Mutations in a minibinder directed at a KTSC domain-containing protein

The target was a KTSC domain-containing protein from Alphaproteobacteria, possibly a single domain of it. The site comprised a helical stretch, a neighbouring strand and nearby loops. All structures and outcomes described here are computational predictions, and none came from an assay.

Target sequence: MTYVQSSALEQVSYDSDAQTLVATFRDSGRTYVYDDVPMEVYDGLLFADSLGAYFNTHIRDRFLYREI

Starting binder, 94 residues: GRFTLEELLERYRRLPFSPRELAARHLYLLARARRDPRFAPVAEAALERYRRLRAARGEGDDDIPAEQRLAMMEEHFGRHPERAEAYGLRVLRQ

This is the structural model for those sequences.
Amino acid sequence: MTYVQSSALEQVSYDSDAQTLVATFRDSGRTYVYDDVPMEVYDGLLFADSLGAYFNTHIRDRFLYREI
Amino acid sequence: GRFTLEELLERYRRLPFSPRELAARHLYLLARARRDPRFAPVAEAALERYRRLRAARGEGDDDIPAEQRLAMMEEHFGRHPERAEAYGLRVLRQ
């Protein structure tokens, strides 16, 4: 598996009241909950040219998370 | 808005909009189409351009499909219209 494909998103949801982002990744099928994700970051994700690239740069290693 | 319906359609077919701009405009046009169905073709034109631009950049198949991304935007910006305005201000104003 290439590193580019590990960033491909299958599904993302965001709860603005809780500031939690839930992401499922296409290659692994695994789902993670990211805590304390500001709404501005989610706005940026929605408008990014590449969701996976944006996620890797601004979310993956910037917020605490757990697998669910 | 600023333009007649036909002028808007021509702009979405011709002018070089980024995927971000097209996504924001599609959301606005869907909202307008609920009140005035004549805007549905313009909303579809923006979506079609978005799909083509994503495909040309090689991003469509590796990311969430365009229709799913736009649905996510509609859900989110429907709950936060002030943020939708910030991302689509000048073209989407009436």

Each mutant was made from, and compared with, the best design so far, termed the baseline. Residues belong to the binder unless assigned to the target.

(1) With glutamine in place of Arg20, threonine in place of Ala24 and histidine in place of Arg69, the mutant underperformed heavily in silico. Arg20 and Ala24 had lain against target Phe47, while Arg69 had touched target Leu51 and hydrogen-bonded to the target's Ala48 backbone. The mutant could not be placed reliably, so its contacts were unknown.

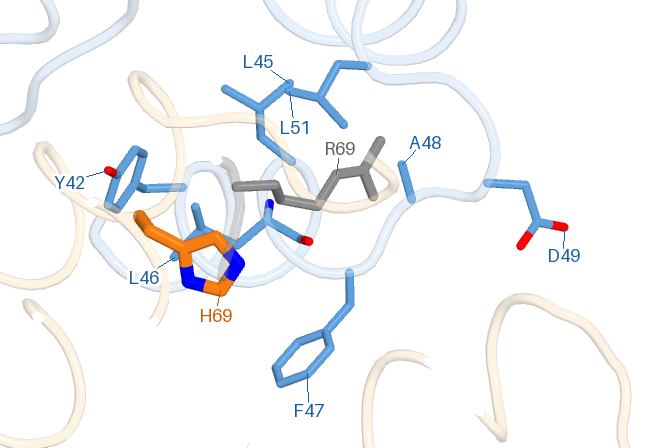
Histidine (orange) in place of Arg69 (gray), laid onto the earlier pose, near target Leu46, Ala48 and Leu51 (blue). In every panel, a dashed line is a polar contact in that particular model; the text goes by what most predictions agree on, which may be fewer bonds.

(2) Phenylalanine in place of Tyr12, leucine in place of Ala23 and asparagine in place of His80 outperformed the baseline in silico, and all were carried forward. Leu23 reached target Phe47, which alanine had not, plausibly adding hydrophobic burial. Asn80 gave up the histidine's contacts with target Ser16 and Met39, and Arg57 lost its salt bridge to target Asp49. Position 12 made no lasting contact either way.

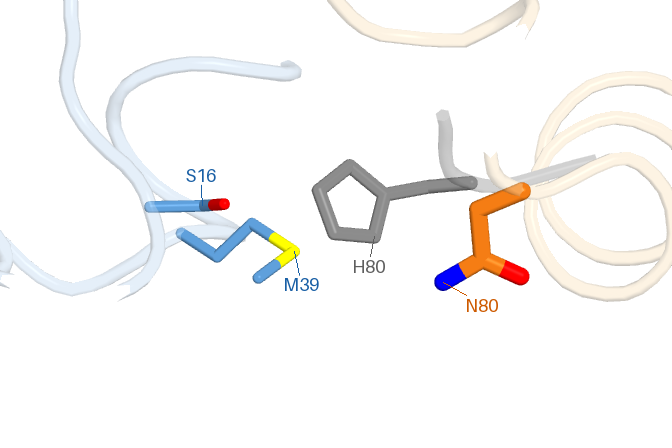
Asparagine in place of His80, with target Ser16 and Met39.

(3) Glutamate in place of Arg20 and leucine in place of Ile64 underperformed by a wide margin in silico. Glu20 still met target Phe47, and Leu64 added target Glu10 to the isoleucine's partners, Leu9 and Leu51. These contacts did not explain the loss, although a new negative charge may have been unwelcome on this acidic target.

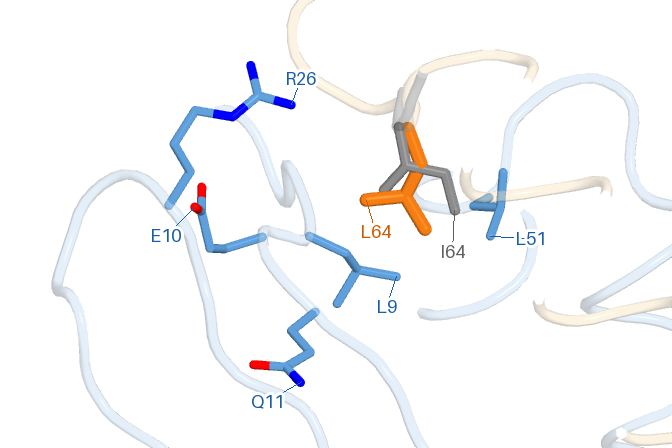
Leucine in place of Ile64, with target Leu9, Glu10 and Leu51.

(4) The mutant with leucine in place of Ala40 and arginine in place of Tyr87 greatly underperformed in silico and yielded no dependable pose. Ala40 had made no steady target contact, whereas Tyr87 had rested against target Asp43 and Phe47. Losing that aromatic surface was a possible cause, as was disturbing the binder's fold at position 40.

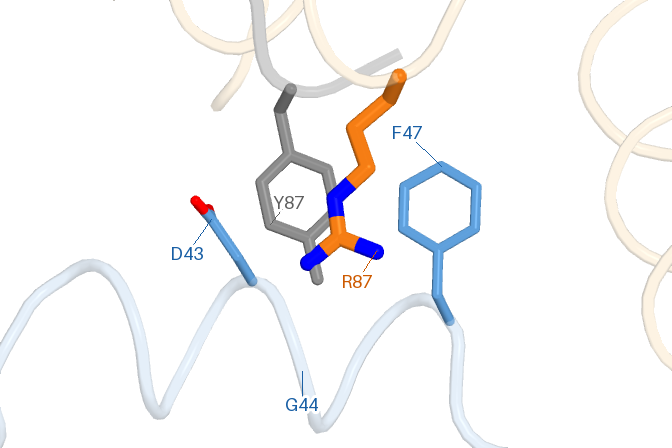
Arginine in place of Tyr87, with target Asp43 and Phe47.

(5) Serine in place of Asp61 and arginine in place of Phe77 underperformed severely in silico. Phe77 had covered target Asp43, Leu46 and Phe47, but Arg77 held none of them, suggesting that this largely hydrophobic patch suited a ring better than a charge. Ser61 lost the aspartate's faint contact with target Ala8 and Arg26, and Leu23 parted from target Phe47.

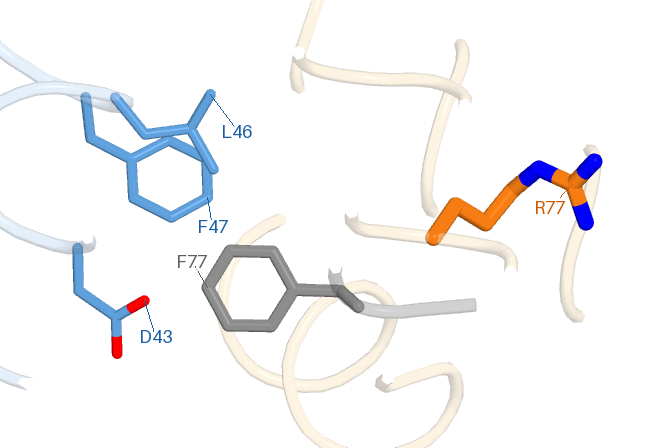
Arginine in place of Phe77, with target Asp43, Leu46 and Phe47.

(6) With glutamine in place of Asp63 and asparagine in place of Arg83, the design underperformed badly in silico, and its pose was uncertain. The Asp63 backbone had hydrogen-bonded to target Arg26. Arg83 had lain along target Met39 and formed a salt bridge with target Asp43, which a short, neutral asparagine could not reproduce.

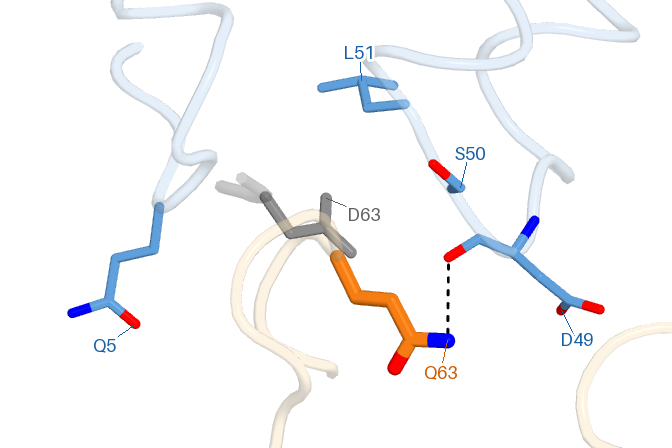
Glutamine in place of Asp63, with target Asp49, Ser50 and Leu51.

(7) Asparagine in place of Gln68, valine in place of Met72 and isoleucine in place of Phe77 underperformed in silico. Asn68 kept the hydrogen bond to the target's Glu10 backbone, and Val72 still touched target Val12 and Leu46. Ile77 lost the phenylalanine's contacts, as arginine had, so hydrophobicity alone appeared insufficient there. Arg69 also lost its bond to the target's Ala48 backbone.

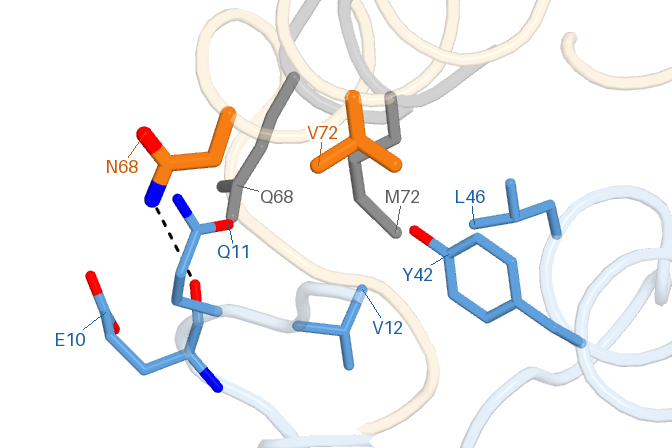
Valine in place of Met72 and asparagine in place of Gln68, with target Glu10, Gln11, Val12 and Leu46.

(8) The mutant carrying threonine in place of Ile64 and asparagine in place of His76 underperformed markedly in silico, with no trustworthy pose. Ile64 had touched target Leu9 and Leu51. His76 had nestled among target Tyr14, Met39, Tyr42 and Leu46 while hydrogen-bonding to target Asp43. Both replacements were smaller and polar, and probably filled these spaces poorly.

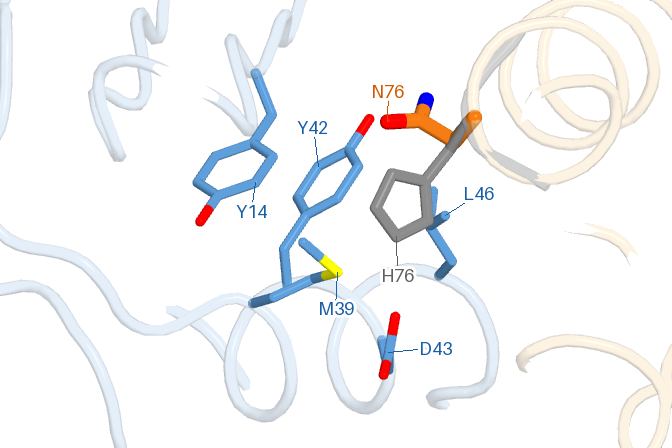
Asparagine in place of His76, laid onto the earlier pose, with target Tyr14, Met39, Tyr42, Asp43 and Leu46.

(9) Asparagine in place of Pro19, leucine in place of Arg20 and tryptophan in place of Ile64 substantially underperformed in silico. Position 19 still grazed target Asp49, and Leu20 stayed against target Phe47. Trp64 retained target Leu9 and Leu51, adding target Val12 and a hydrogen bond to the Leu9 backbone. The contacts left the decline unexplained.

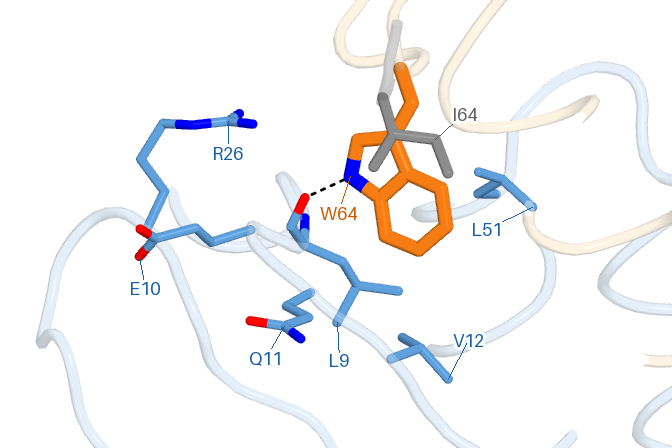
Tryptophan in place of Ile64, with target Leu9, Val12 and Leu51.

(10) Serine in place of Pro19, isoleucine in place of Leu23 and histidine in place of Asp62 underperformed by a large margin in silico. Ser19 gained a hydrogen bond to target Asp49, and Ile23 kept target Phe47. Asp62 had skimmed the target's Ser6 to Ala8, Ser50 and Gly52, whereas His62 brushed only Ala8. Together with the separation of His76 from target Tyr14, this suggested altered seating.

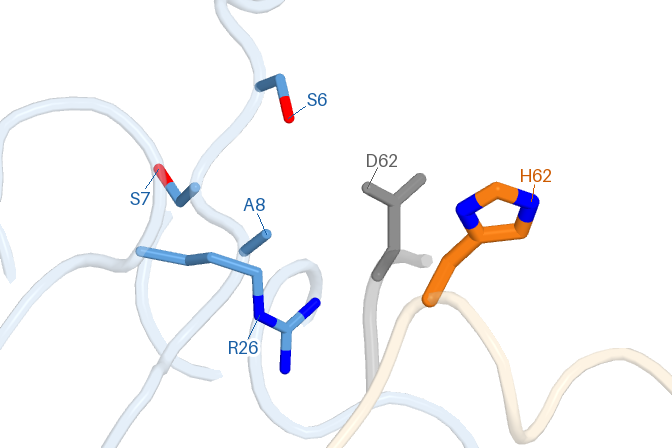
Histidine in place of Asp62, with target Ser6, Ser7 and Ala8.

(11) With isoleucine in place of Met73 and glutamate in place of Arg90, the mutant outperformed the baseline in silico and replaced it. Ile73 met target Leu46 and Phe47 just as methionine had, and its less flexible side chain may have done so at a lower entropic cost. Position 90 had no lasting target contact before or after. Asp63 gained a hydrogen bond to the target's Gly52 backbone, while Phe77 left target Leu46.

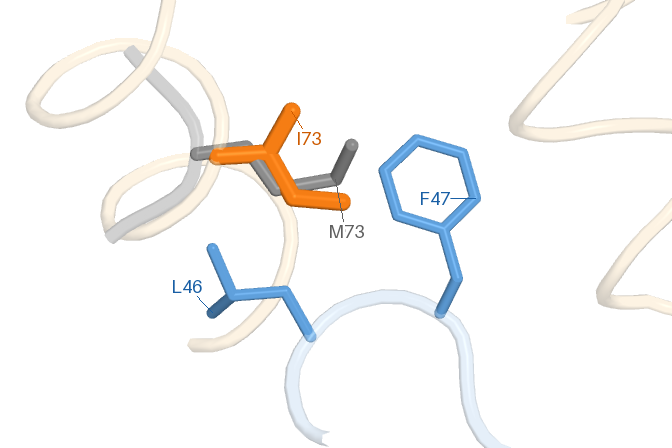
Isoleucine in place of Met73, with target Leu46 and Phe47.

(12) Arginine in place of Glu59 and tyrosine in place of Arg69 underperformed sharply in silico. Glu59 had made no steady contact, but Arg59 pressed against target Arg26, bringing like charges together. Arg69 had hydrogen-bonded to the target backbone at Leu46 and Ala48, and tyrosine kept only the Leu46 bond. Both repulsion and poorer backbone anchoring could have contributed.

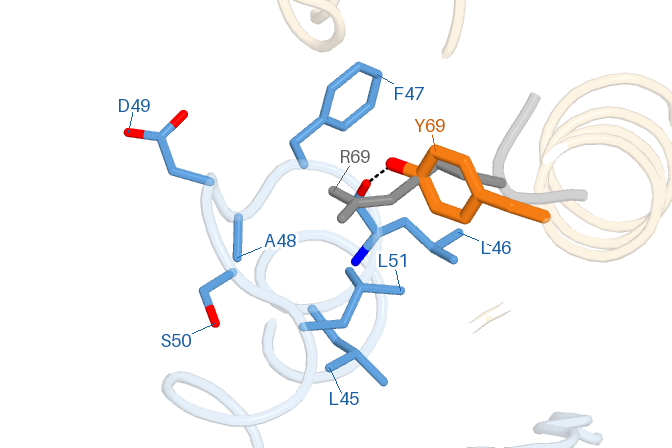
Tyrosine in place of Arg69, with target Leu46, Ala48 and Leu51.

(13) The mutant with histidine in place of Leu23 and glutamine in place of Asp63 greatly underperformed in silico and could not be positioned with confidence. Leu23 had leaned on target Phe47, and Asp63 had bonded to the target's Gly52 backbone. Mutant 6 had also contained Gln63 and lacked a reliable pose, which cast suspicion on this mutation without isolating it.

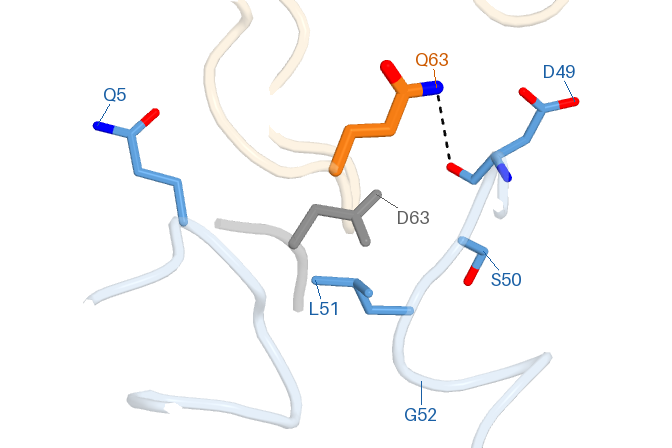
Glutamine in place of Asp63, with target Ser50, Leu51 and Gly52.

(14) Tryptophan in place of Arg20 and tyrosine in place of Arg57 underperformed heavily in silico. Arg20 had only grazed target Phe47 and Asp49, whereas Trp20 lay against target Phe47 and Ala48. Tyr57 lost the arginine's light contact with target Asp49. Removing positive charge near that aspartate may have outweighed the added packing.

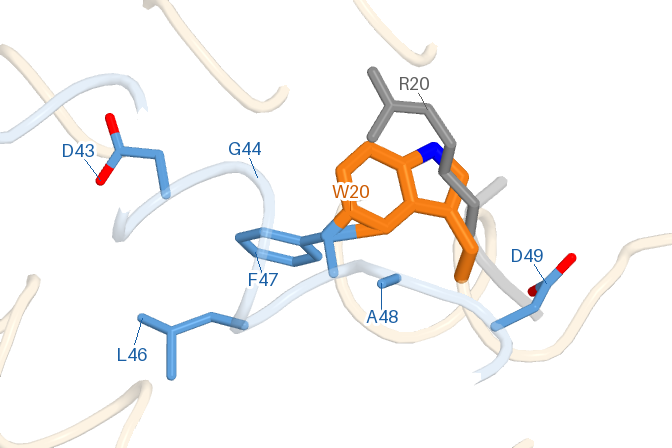
Tryptophan in place of Arg20, with target Phe47, Ala48 and Asp49.

(15) With leucine in place of Ala24, methionine in place of Gln68 and isoleucine in place of Met72, the design underperformed severely in silico. Leu24 engaged target Phe47 more fully than alanine, but Ile73 lost that ring, possibly through crowding. Met68 could not keep the glutamine's hydrogen bond to the target's Glu10 backbone, and Ile72 retained target Leu46 but not Val12.

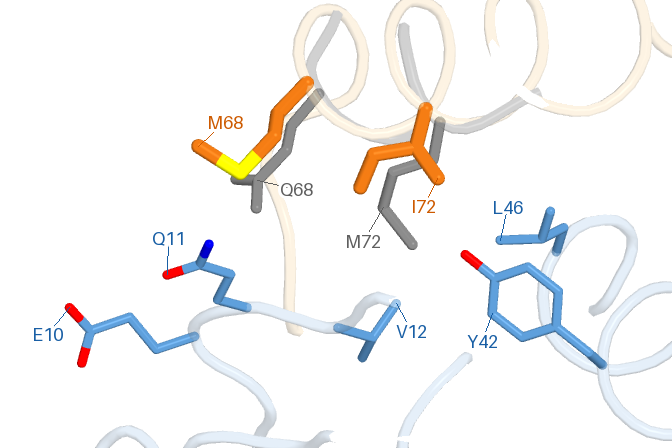
Isoleucine in place of Met72 and methionine in place of Gln68, with target Glu10, Val12 and Leu46.

(16) Glycine in place of Ala24 and arginine in place of Leu47 outperformed the baseline in silico, and both were retained. Gly24, like alanine, only brushed target Phe47, but Val91 now reached that ring, perhaps because glycine left more room. Binder position 47 made no steady target contact either way, although its new charge may have complemented the acidic target.

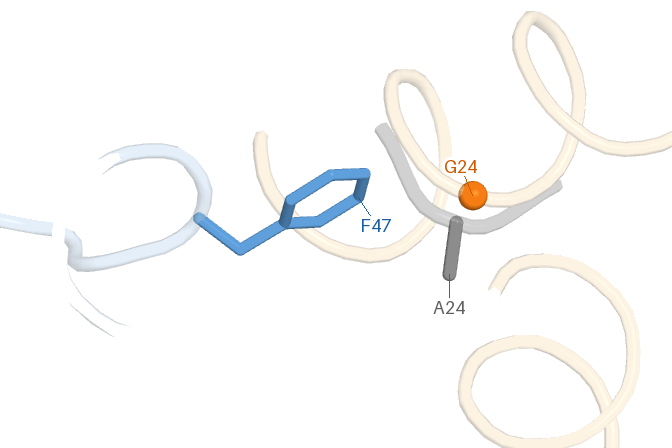
Glycine in place of Ala24, with target Phe47.

(17) Alanine in place of Gly24, proline in place of Asp61 and leucine in place of Ile64 underperformed in silico. Pro61 preserved the backbone hydrogen bond to target Arg26, and Leu64 touched target Glu10 as well as Leu51. With alanine restored, Val91 lost target Phe47, consistent with a need for space at position 24.

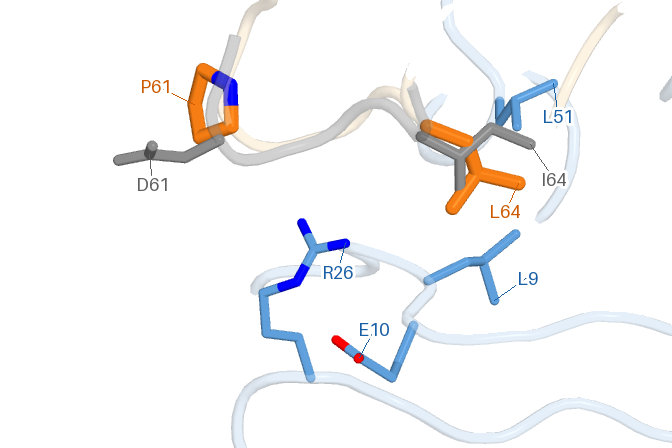
Leucine in place of Ile64 and proline in place of Asp61, with target Glu10, Arg26 and Leu51.

(18) The mutant with alanine in place of Arg20 and valine in place of Arg83 underperformed by a wide margin in silico. Arg20 had lain against target Phe47 and hydrogen-bonded to its backbone, whereas alanine scarcely reached it. Val83 lost both target Met39 and the salt bridge to target Asp43. Nearby contacts of Ile73, His76 and Phe77 also lapsed, suggesting that the arginines helped seat the interface.

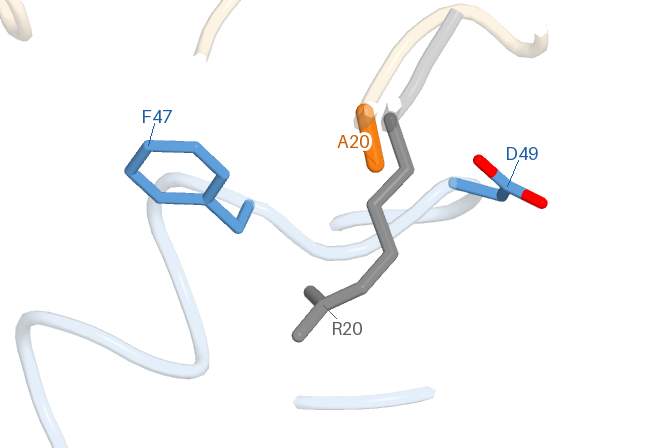
Alanine in place of Arg20, with target Phe47 and Asp49.

Mutant 16 was the best design overall. It far outperformed the starting binder in silico and had a confidently predicted interface. It carried Phe12, Leu23, Gly24, Arg47, Ile73, Asn80 and Glu90.

Final sequence: GRFTLEELLERFRRLPFSPRELLGRHLYLLARARRDPRFAPVAEAARERYRRLRAARGEGDDDIPAEQRLAMIEEHFGRNPERAEAYGLEVLRQ

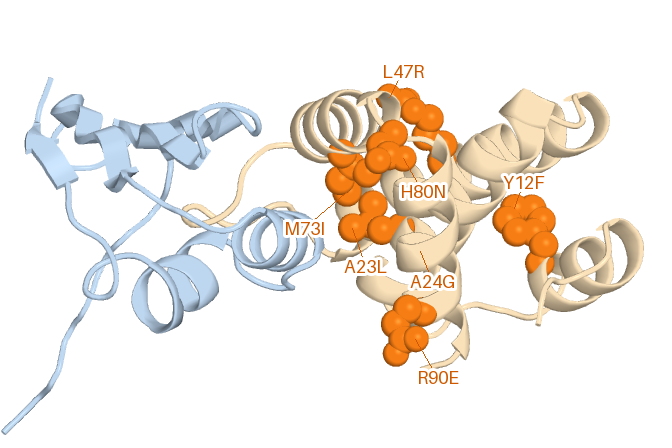
The final complex, with the target pale blue, the binder pale orange and side chains that differ from the start as orange spheres.

Because mutations were always made in combination, preferences at single positions remained inferences. The predictions favored a hydrophobic enclosure for target Phe47, built from Leu23, Leu27, Ile73, Val91 and aromatic rings at 77 and 87, with glycine leaving room at 24. Met72 and Ile73 covered target Leu46, and Ile64 met target Leu51. His76 supplied both a ring for the pocket around target Tyr14, Met39 and Tyr42 and a hydrogen bond to target Asp43.

Around this core, the predictions favored long, positive side chains: Arg83 for target Asp43, and Arg20 and Arg69 for the target backbone from Leu46 to Ala48. They also favored keeping the acidic loop at 61 to 63, whose backbone bonded to target Arg26. They disfavored mutants that replaced those arginines, the rings at 76, 77 and 87, or Ile64, as well as those with added bulk at 24 or a positive charge beside target Arg26. Extra contacts alone did not ensure better predicted binding.